# A nanobody against bacterial acyl carrier protein

A serine flanked by aspartate and leucine is the hallmark of this site on bacterial acyl carrier protein. Such a serine normally carries the phosphopantetheine arm that holds growing acyl chains. The structures described here are computed, and so is every verdict on whether a change strengthens, weakens or maintains binding; nothing is measured.

Target sequence: MTRDEIIAGVNEILIEGFEVEPGVLKPEADLREDLELDSLDAVDLVVALEKKFKFRIQEPDARAMKKLGDIYDYIEKRPGGRKEEKSE

Starting nanobody: QVQLVESGGGLVQPGGSLRLSCAASGFDISVYLMSWVRQAPGEGFEWVSSISERGRTRDGDSAKGRFTTSRDDAKNTLYLQMSNLQPEDTGVYYCATYADYFLSPILASWGQGTQVTVSS

Predicted starting complex, target first:
Amino acid sequence: MTRDEIIAGVNEILIEGFEVEPGVLKPEADLREDLELDSLDAVDLVVALEKKFKFRIQEPDARAMKKLGDIYDYIEKRPGGRKEEKSE
Amino acid sequence: QVQLVESGGGLVQPGGSLRLSCAASGFDISVYLMSWVRQAPGEGFEWVSSISERGRTRDGDSAKGRFTTSRDDAKNTLYLQMSNLQPEDTGVYYCATYADYFLSPILASWGQGTQVTVSS
Repeated sequence: MTRDEIIAGVNEILIEGFEVEPGVLKPEADLREDLELDSLDAVDLVVALEKKFKFRIQEPDARAMKKLGDIYDYIEKRPGGRKEEKSE
Repeated sequence: QVQLVESGGGLVQPGGSLRLSCAASGFDISVYLMSWVRQAPGEGFEWVSSISERGRTRDGDSAKGRFTTSRDDAKNTLYLQMSNLQPEDTGVYYCATYADYFLSPILASWGQGTQVTVSS
């Protein structure tokens, strides 16, 4: 997936699933403060991202994500496809 | 020093009600996700419910329709109102808070627990 496709997919989740205003969706936006999400939104957001992009977010990486751009970067660097799953 | 102290447990007959309290000190619960979990004798921990810093609740299957979680941020206290208690609800009930990692709710602290016994 291209970065533009990743951004569009993530932003769609935030706008439609979490009612985030499109004007605040910038890479530097703080997930809690600028997007005004609470702790239950955070749980739901992780689930929605994993479902849409077909991956599992590892706990150390989730712990490090504070800004919207961190989500974009994680998905873009994410090794995709069945080859990574084969290594189980 | 962060401390969570559960209270309000006791012996109750089936169909009865109890209200548990969790008094917090050393930190302000108003900015944290809080949860109730329980452990029956010889079993693992079971998530009962959670409440967000904005007061939104989410209940586990065991809690739906019977238990209500609330918070009183002015008293720095979490509550669990339990109704229609059954023997299967017997166990030690703990309140818990999580580390401030927004997308990674890691359990940070929990109390000593309060015993709930439901017996005919």

Both chains are numbered sequentially, without an antibody numbering scheme. The serine is target Ser39, near the acidic Asp38, Asp41 and Asp44. The nanobody's CDR1 and CDR2 loops meet this region, while CDR3 reaches across to target Leu31, Ala42, Val46 and the stretch from Glu59 to Met65. Each candidate is built on the baseline, the best design so far, and compared with it.

## The serine and its acidic neighbours

Q: What do Glu53Arg in CDR2 and Tyr101Trp and Ser104Leu in CDR3 do together?

A: The candidate ranks far lower, and the model cannot place it reliably. In the baseline, Glu53 forms a salt bridge with target Arg32 and hydrogen bonds with Ser39, so an arginine here may meet repulsion. Tyr101 lies against target Arg63 and Ser104 hydrogen bonds to Glu59, and changing them could also contribute.

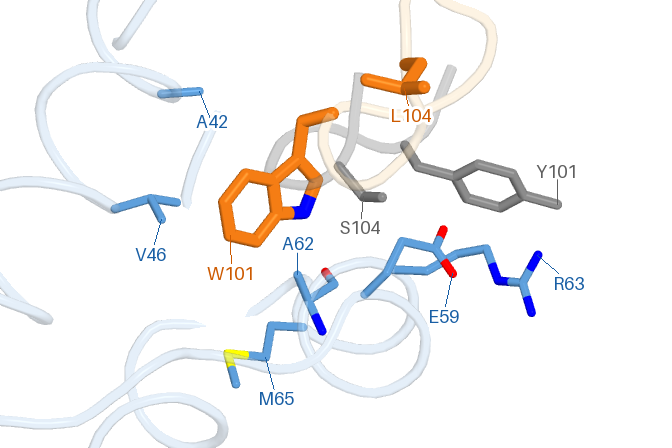
Tyr101Trp and Ser104Leu laid onto the earlier pose near target Glu59, Ala62 and Arg63, with old side chains gray, new ones orange and target residues blue. The close-ups each come from a single predicted structure, whose polar contacts are dashed; only those that persist from model to model count as bonds in the text.

Q: How does the design respond to Leu33Ile in CDR1, with Glu53Gln and Tyr101Glu?

A: These mutations are predicted to diminish binding greatly. No dependable structure emerges, so the causes are uncertain. Isoleucine branches earlier than Leu33, which rests on target Ser39 and Leu40. Glutamine cannot keep the salt bridge to target Arg32, and glutamate removes the ring beside Arg63.

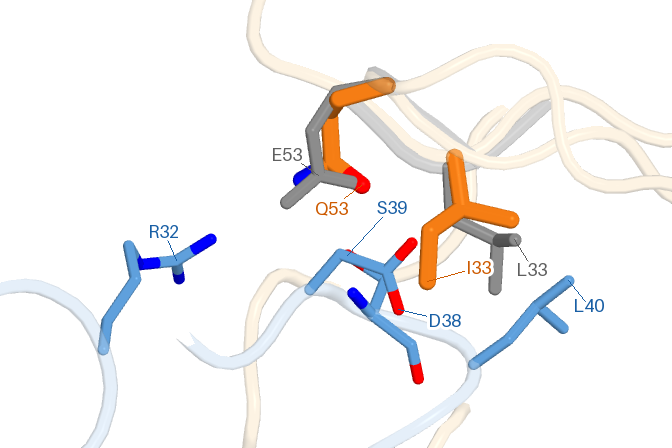
Leu33Ile and Glu53Gln laid onto the earlier pose, with target Arg32, Asp38, Ser39 and Leu40.

Q: What about Arg54Ile in CDR2 paired with Phe102Tyr in CDR3?

A: The pair is inferior by the score, and its pose is unresolved. Isoleucine cannot supply the hydrogen bond from Arg54 to the backbone of target Glu36. Phe102 sits among target Leu31, Arg32, Leu37, Asp38 and Ala42, where an added hydroxyl may be hard to accommodate.

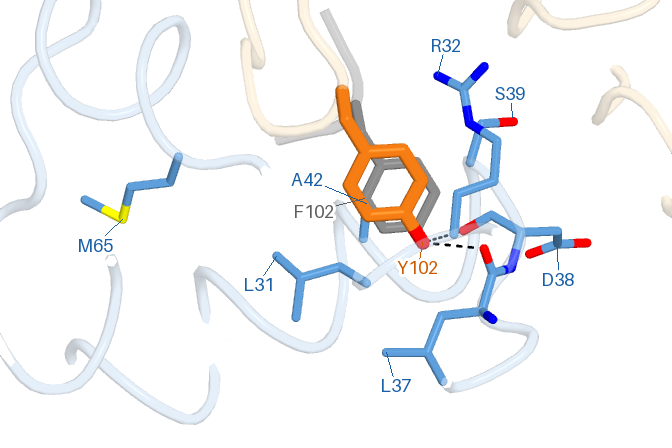
Phe102Tyr among target Leu31, Arg32, Leu37 and Ala42.

Q: How do Ser52Gly and Arg56Tyr in CDR2 fare with Ile106Val in CDR3?

A: Predicted binding is much weaker, with no trustworthy placement. Glycine lacks the hydroxyl that Ser52 offers target Asp38, and tyrosine lacks the charge with which Arg56 bridges Asp38 and Asp41. Valine also shortens a side chain lying against target Glu59 and Arg63.

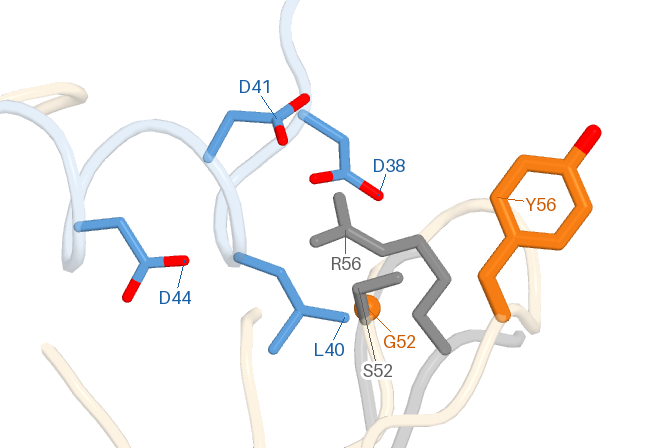
Arg56Tyr and Ser52Gly beside target Asp38, Leu40, Asp41 and Asp44.

Q: And Arg56Ile, accompanied by Tyr101Ala and Ile106Thr?

A: This combination ranks far lower. Arg56 again loses its charge, while both CDR3 mutations shrink side chains that cover target Arg63. The binding geometry is too uncertain to show which loss matters most.

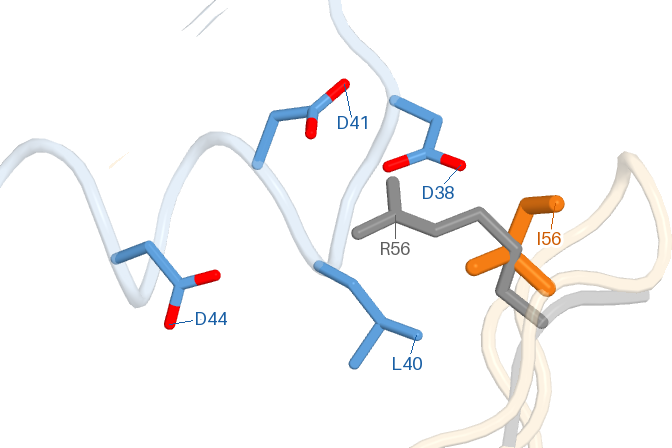
Arg56Ile facing target Asp38, Leu40, Asp41 and Asp44.

## The hydrophobic patch and its borders

Q: What follows from Phe102Tyr, Leu103Gln and Ser104Asp, all in CDR3?

A: The set is predicted to be damaging, and no settled pose is found. Leu103 nestles among target Leu31, Ala42, Val46, Ala62 and Met65, a greasy setting that would poorly satisfy an amide. Aspartate at 104 could repel target Glu59, and Tyr102 again adds a polar group near Leu31.

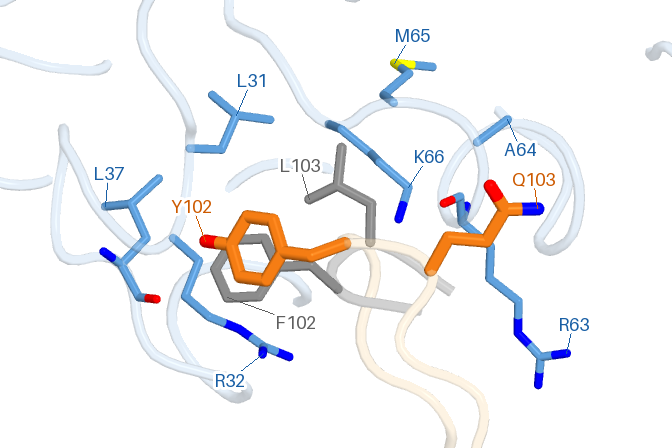
Phe102Tyr and Leu103Gln near target Leu31, Arg32, Arg63 and Met65.

Q: How does the candidate with Ser52Thr, Arg54Asn and Phe102Gly compare?

A: It is predicted to be tolerated, ranking about level, and the baseline stays. Thr52 keeps the hydrogen bond to target Asp38, whereas Asn54 loses Glu36 and only grazes Asp38. Gly102 gives up the ring's packing, but Leu103 now reaches target Leu45 and forms a backbone hydrogen bond with Ala62. Ile106 leaves target Glu59. Gains and losses may cancel.

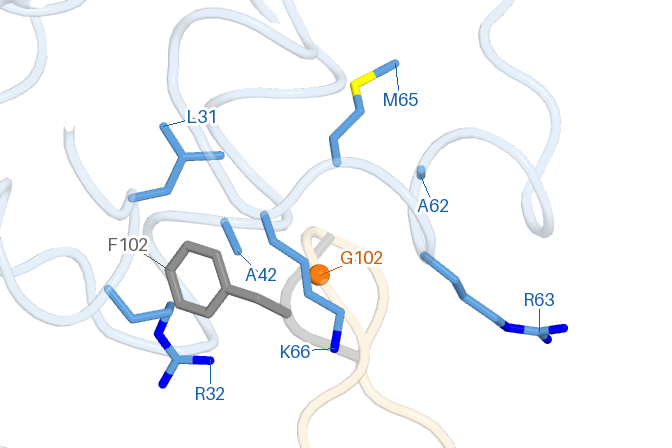
Phe102Gly with target Leu31, Arg32, Ala42, Ala62 and Arg63.

Q: What is the effect of Arg58Val in CDR2, with Asp100Asn and Leu103Ile?

A: By the score it is greatly inferior, and its position on the target is unclear. Two salt bridges become impossible: Arg58 to target Asp44, and Asp100 to target Arg32. Isoleucine keeps position 103 hydrophobic but alters its shape. Any of these could be responsible.

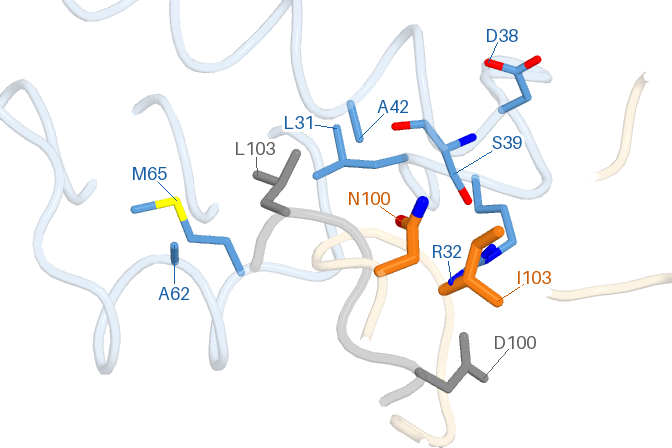
Leu103Ile and Asp100Asn laid onto the earlier pose near target Leu31, Arg32, Ser39 and Ala42.

Q: Where do Leu33Asp, Arg58Pro and Tyr101Phe leave the design?

A: They rank far below the baseline, without a credible pose. Aspartate puts a charge where Leu33 meets target Leu40, and proline removes the bridge to Asp44 while constraining the backbone. Phenylalanine retains a ring for target Arg63, but its own effect cannot be separated.

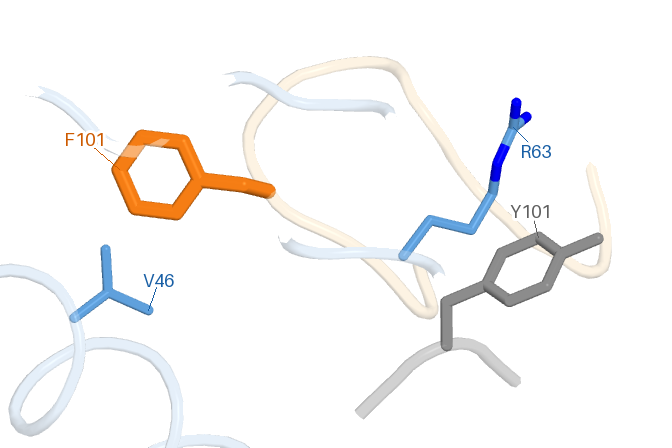
Tyr101Phe laid onto the earlier pose, with target Val46 and Arg63.

Q: What happens with Arg54Lys, Phe102Gly and Ser104Leu?

A: The candidate is predicted to bind more tightly and becomes the baseline. Lys54 lies against target Asp38 but loses Glu36. The Gly102 backbone hydrogen bonds to target Arg32 and Arg63, and Leu104 trades the hydrogen bond with Glu59 for nonpolar contact. Pro105 gains target Val43, while Ile106 leaves Glu59.

Leu103 again gains target Leu45 and the backbone bond to Ala62. Both candidates with Gly102 show this, suggesting that removing the ring lets the loop settle differently, though no single mutation can be credited with the higher rank.

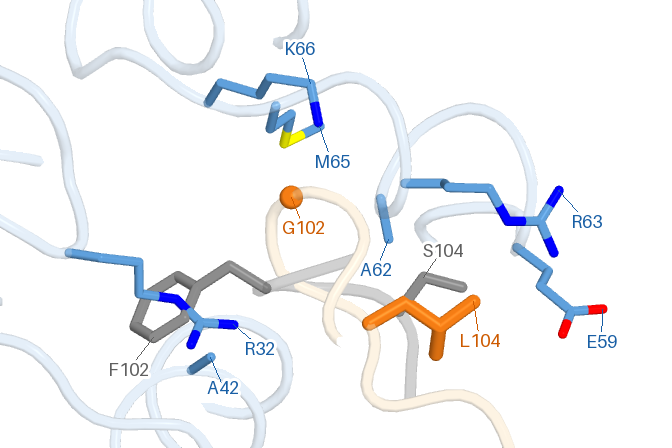
Phe102Gly and Ser104Leu near target Arg32, Glu59, Ala62 and Arg63.

## The contacts around target Arg32 and Arg63

Q: What does Asp100Met do on its own?

A: It is predicted to boost binding greatly and is carried forward. Asp100 has a salt bridge to target Arg32 and a hydrogen bond to Ser39; methionine simply lies against both. The Gly102 bond to Arg32 also disappears. A flexible nonpolar chain may suit this spot better than a carboxylate, which is costly to strip of water.

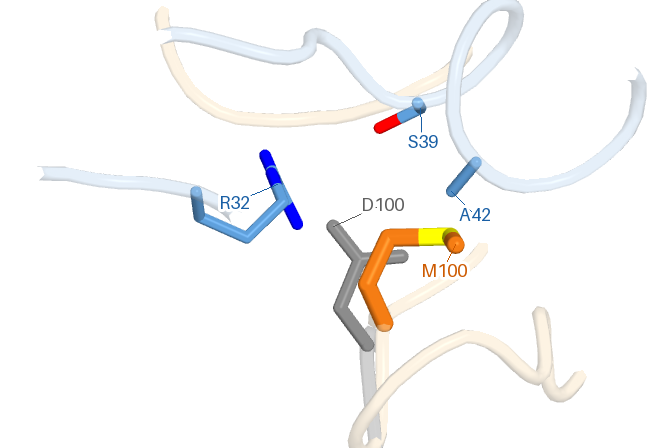
Asp100Met beside target Arg32, Ser39 and Ala42.

Q: How do Arg56Ile and Ile106Asp perform as a pair?

A: Together they rank far lower. Ile56 touches target Leu40 but forfeits the salt bridges to Asp38 and Asp41, and Glu53 loses its packing against Asp38. Asp106 gains a salt bridge with target Arg63, yet also approaches the like-charged Glu59. The new ion pair seems insufficient to offset these costs.

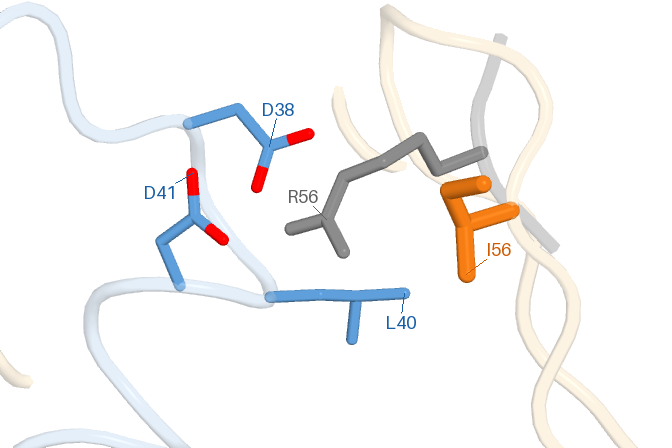
Arg56Ile with target Asp38, Leu40 and Asp41.

Q: What comes of Glu53Leu, Leu104Arg and Pro105Val?

A: A large drop in binding is predicted, and the model finds no convincing arrangement. Leucine cannot reproduce the polar bonds from Glu53 to target Arg32 and Ser39. Arg104 would bring positive charge near target Arg63, though also near Glu59, and valine replaces the proline touching Val43.

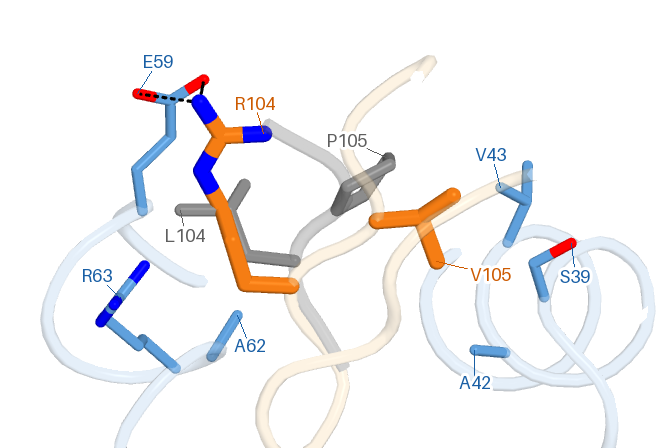
Leu104Arg and Pro105Val near target Val43, Glu59, Ala62 and Arg63.

Q: What if Leu33Val, Tyr101Thr and Leu103Val are combined?

A: The result is far inferior by the score, with its pose in doubt. All three side chains become shorter and branch next to the backbone. They may fall short of their target partners: Leu40 for position 33, Arg63 for 101, and Leu45 and Val46 for 103.

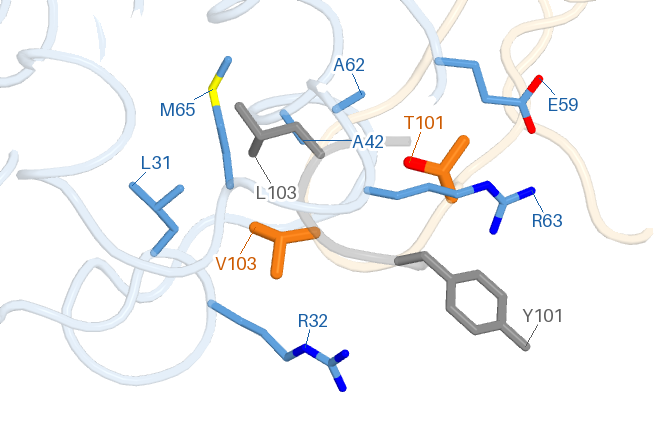
Leu103Val and Tyr101Thr near target Leu31, Ala42, Arg63 and Met65.

Q: How does Met100Asn fare alone?

A: It is predicted to bind much more weakly. Asn100 still touches target Arg32 and hydrogen bonds to Ser39, and Gly102 regains its bond to Arg32. Since both aspartate and asparagine trail methionine, charge alone is an unlikely explanation. Length and nonpolar surface appear to matter more than these hydrogen bonds.

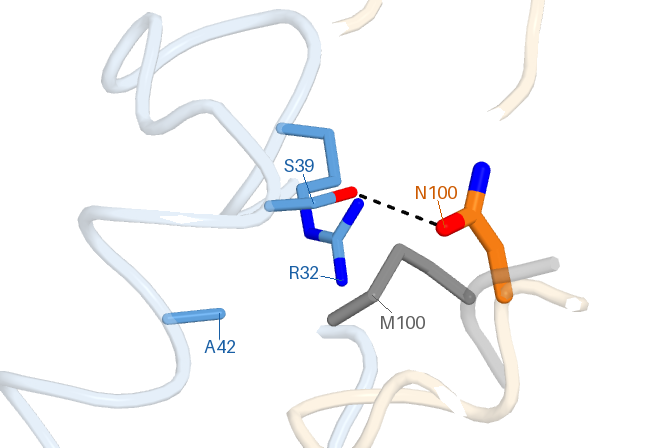
Met100Asn beside target Arg32, Ser39 and Ala42.

## The CDR1 and CDR3 flanks

Q: What is the outcome of Leu33Val with Leu103Phe?

A: The pair is predicted to be severely damaging and cannot be positioned with confidence. Valine may underfill the space by target Ser39 and Leu40, while phenylalanine may crowd Leu31, Ala42 and Met65. Every replacement of Leu103 accompanies a lower rank, hinting at a shape preference, although none is tested alone.

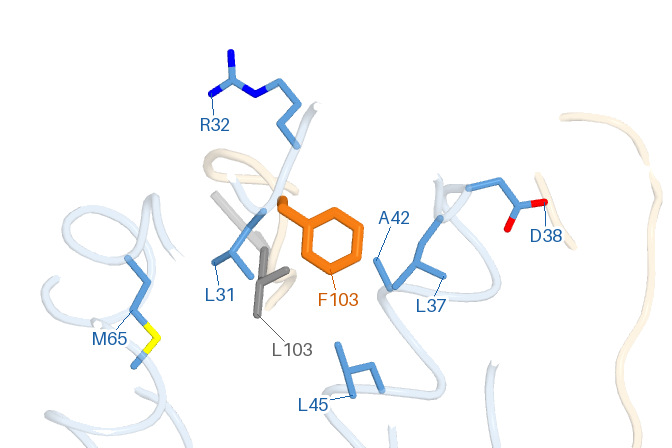
Leu103Phe among target Leu31, Ala42, Leu45 and Met65.

Q: What about Pro105Val and Leu107Pro, both in CDR3?

A: They are predicted to be advantageous and join the baseline. Val105 keeps target Val43 and adds Ser39. Neither leucine nor proline at 107 makes steady target contact, so any effect there probably comes through loop shape.

Elsewhere, Lys54 gains a salt bridge to target Asp41 and a backbone hydrogen bond to Asp38. Against that, Glu53 nears the like-charged Asp38, Met100 leaves Ser39, and Gly102 loses its bond to Arg63. The benefit belongs to the pair, as neither mutation is isolated.

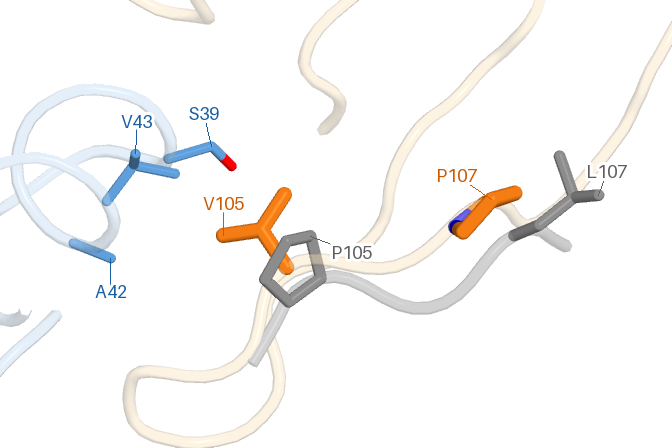
Pro105Val and Leu107Pro, with target Ser39, Ala42 and Val43.

Q: What does Asp28Thr in CDR1 do?

A: It ranks about the same and is not kept. Neither residue engages the target steadily, which is consistent with the neutral result.

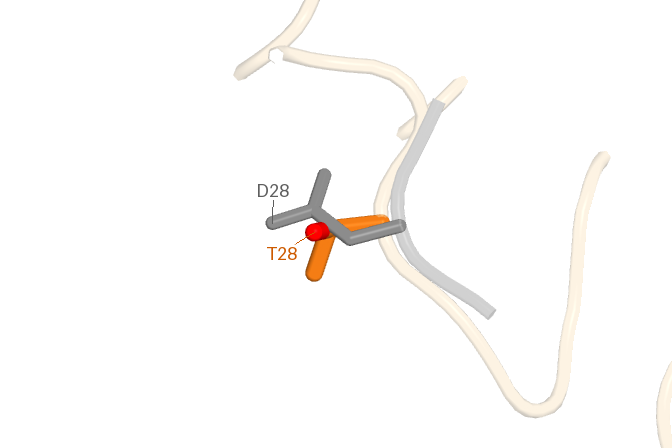
Asp28Thr, with no target residue close enough to be drawn.

## The whole interface

The best design carries Arg54Lys, Asp100Met, Phe102Gly, Ser104Leu, Pro105Val and Leu107Pro. It ranks far above the starting nanobody, and its interface is predicted with confidence.

Final sequence: QVQLVESGGGLVQPGGSLRLSCAASGFDISVYLMSWVRQAPGEGFEWVSSISEKGRTRDGDSAKGRFTTSRDDAKNTLYLQMSNLQPEDTGVYYCATYAMYGLLVIPASWGQGTQVTVSS

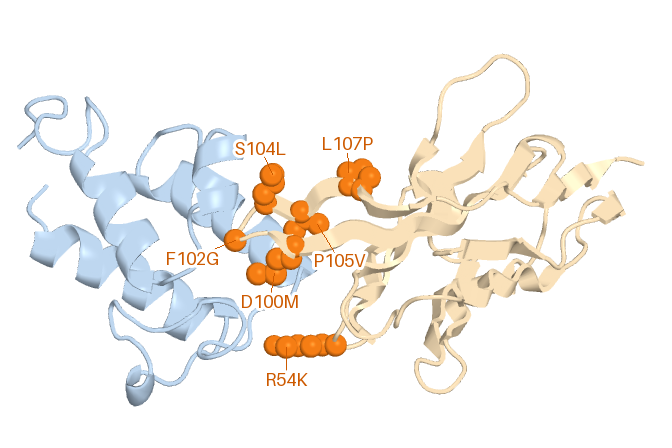
The final complex, with the target pale blue, the binder pale orange and side chains that differ from the start as orange spheres.

The predictions favor positive charge facing the target's acidic residues: Lys54 and Arg56 near Asp38 and Asp41, and Arg58 at Asp44. They also favor keeping hydrogen-bonding side chains at binder positions 52 and 53, for target Asp38 and Ser39, and Leu33 against target Leu40.

In CDR3, the predictions favor nonpolar side chains that fit. Leu103 sits among target Leu31, Ala42, Leu45, Val46, Ala62, Met65 and Ile71, next to a small Gly102. Tyr101 and Leu104 cover target Arg63, and Val105 meets Val43, with Pro107 further along the loop. Methionine at 100, against target Arg32, is the one preference shown by single mutations; the rest are inferred from contacts and combined changes.

The predictions argue against a short polar residue at 100, removing the charge at 53, 56 or 58, reshaping Leu33 or Leu103, and placing acids near target Glu59.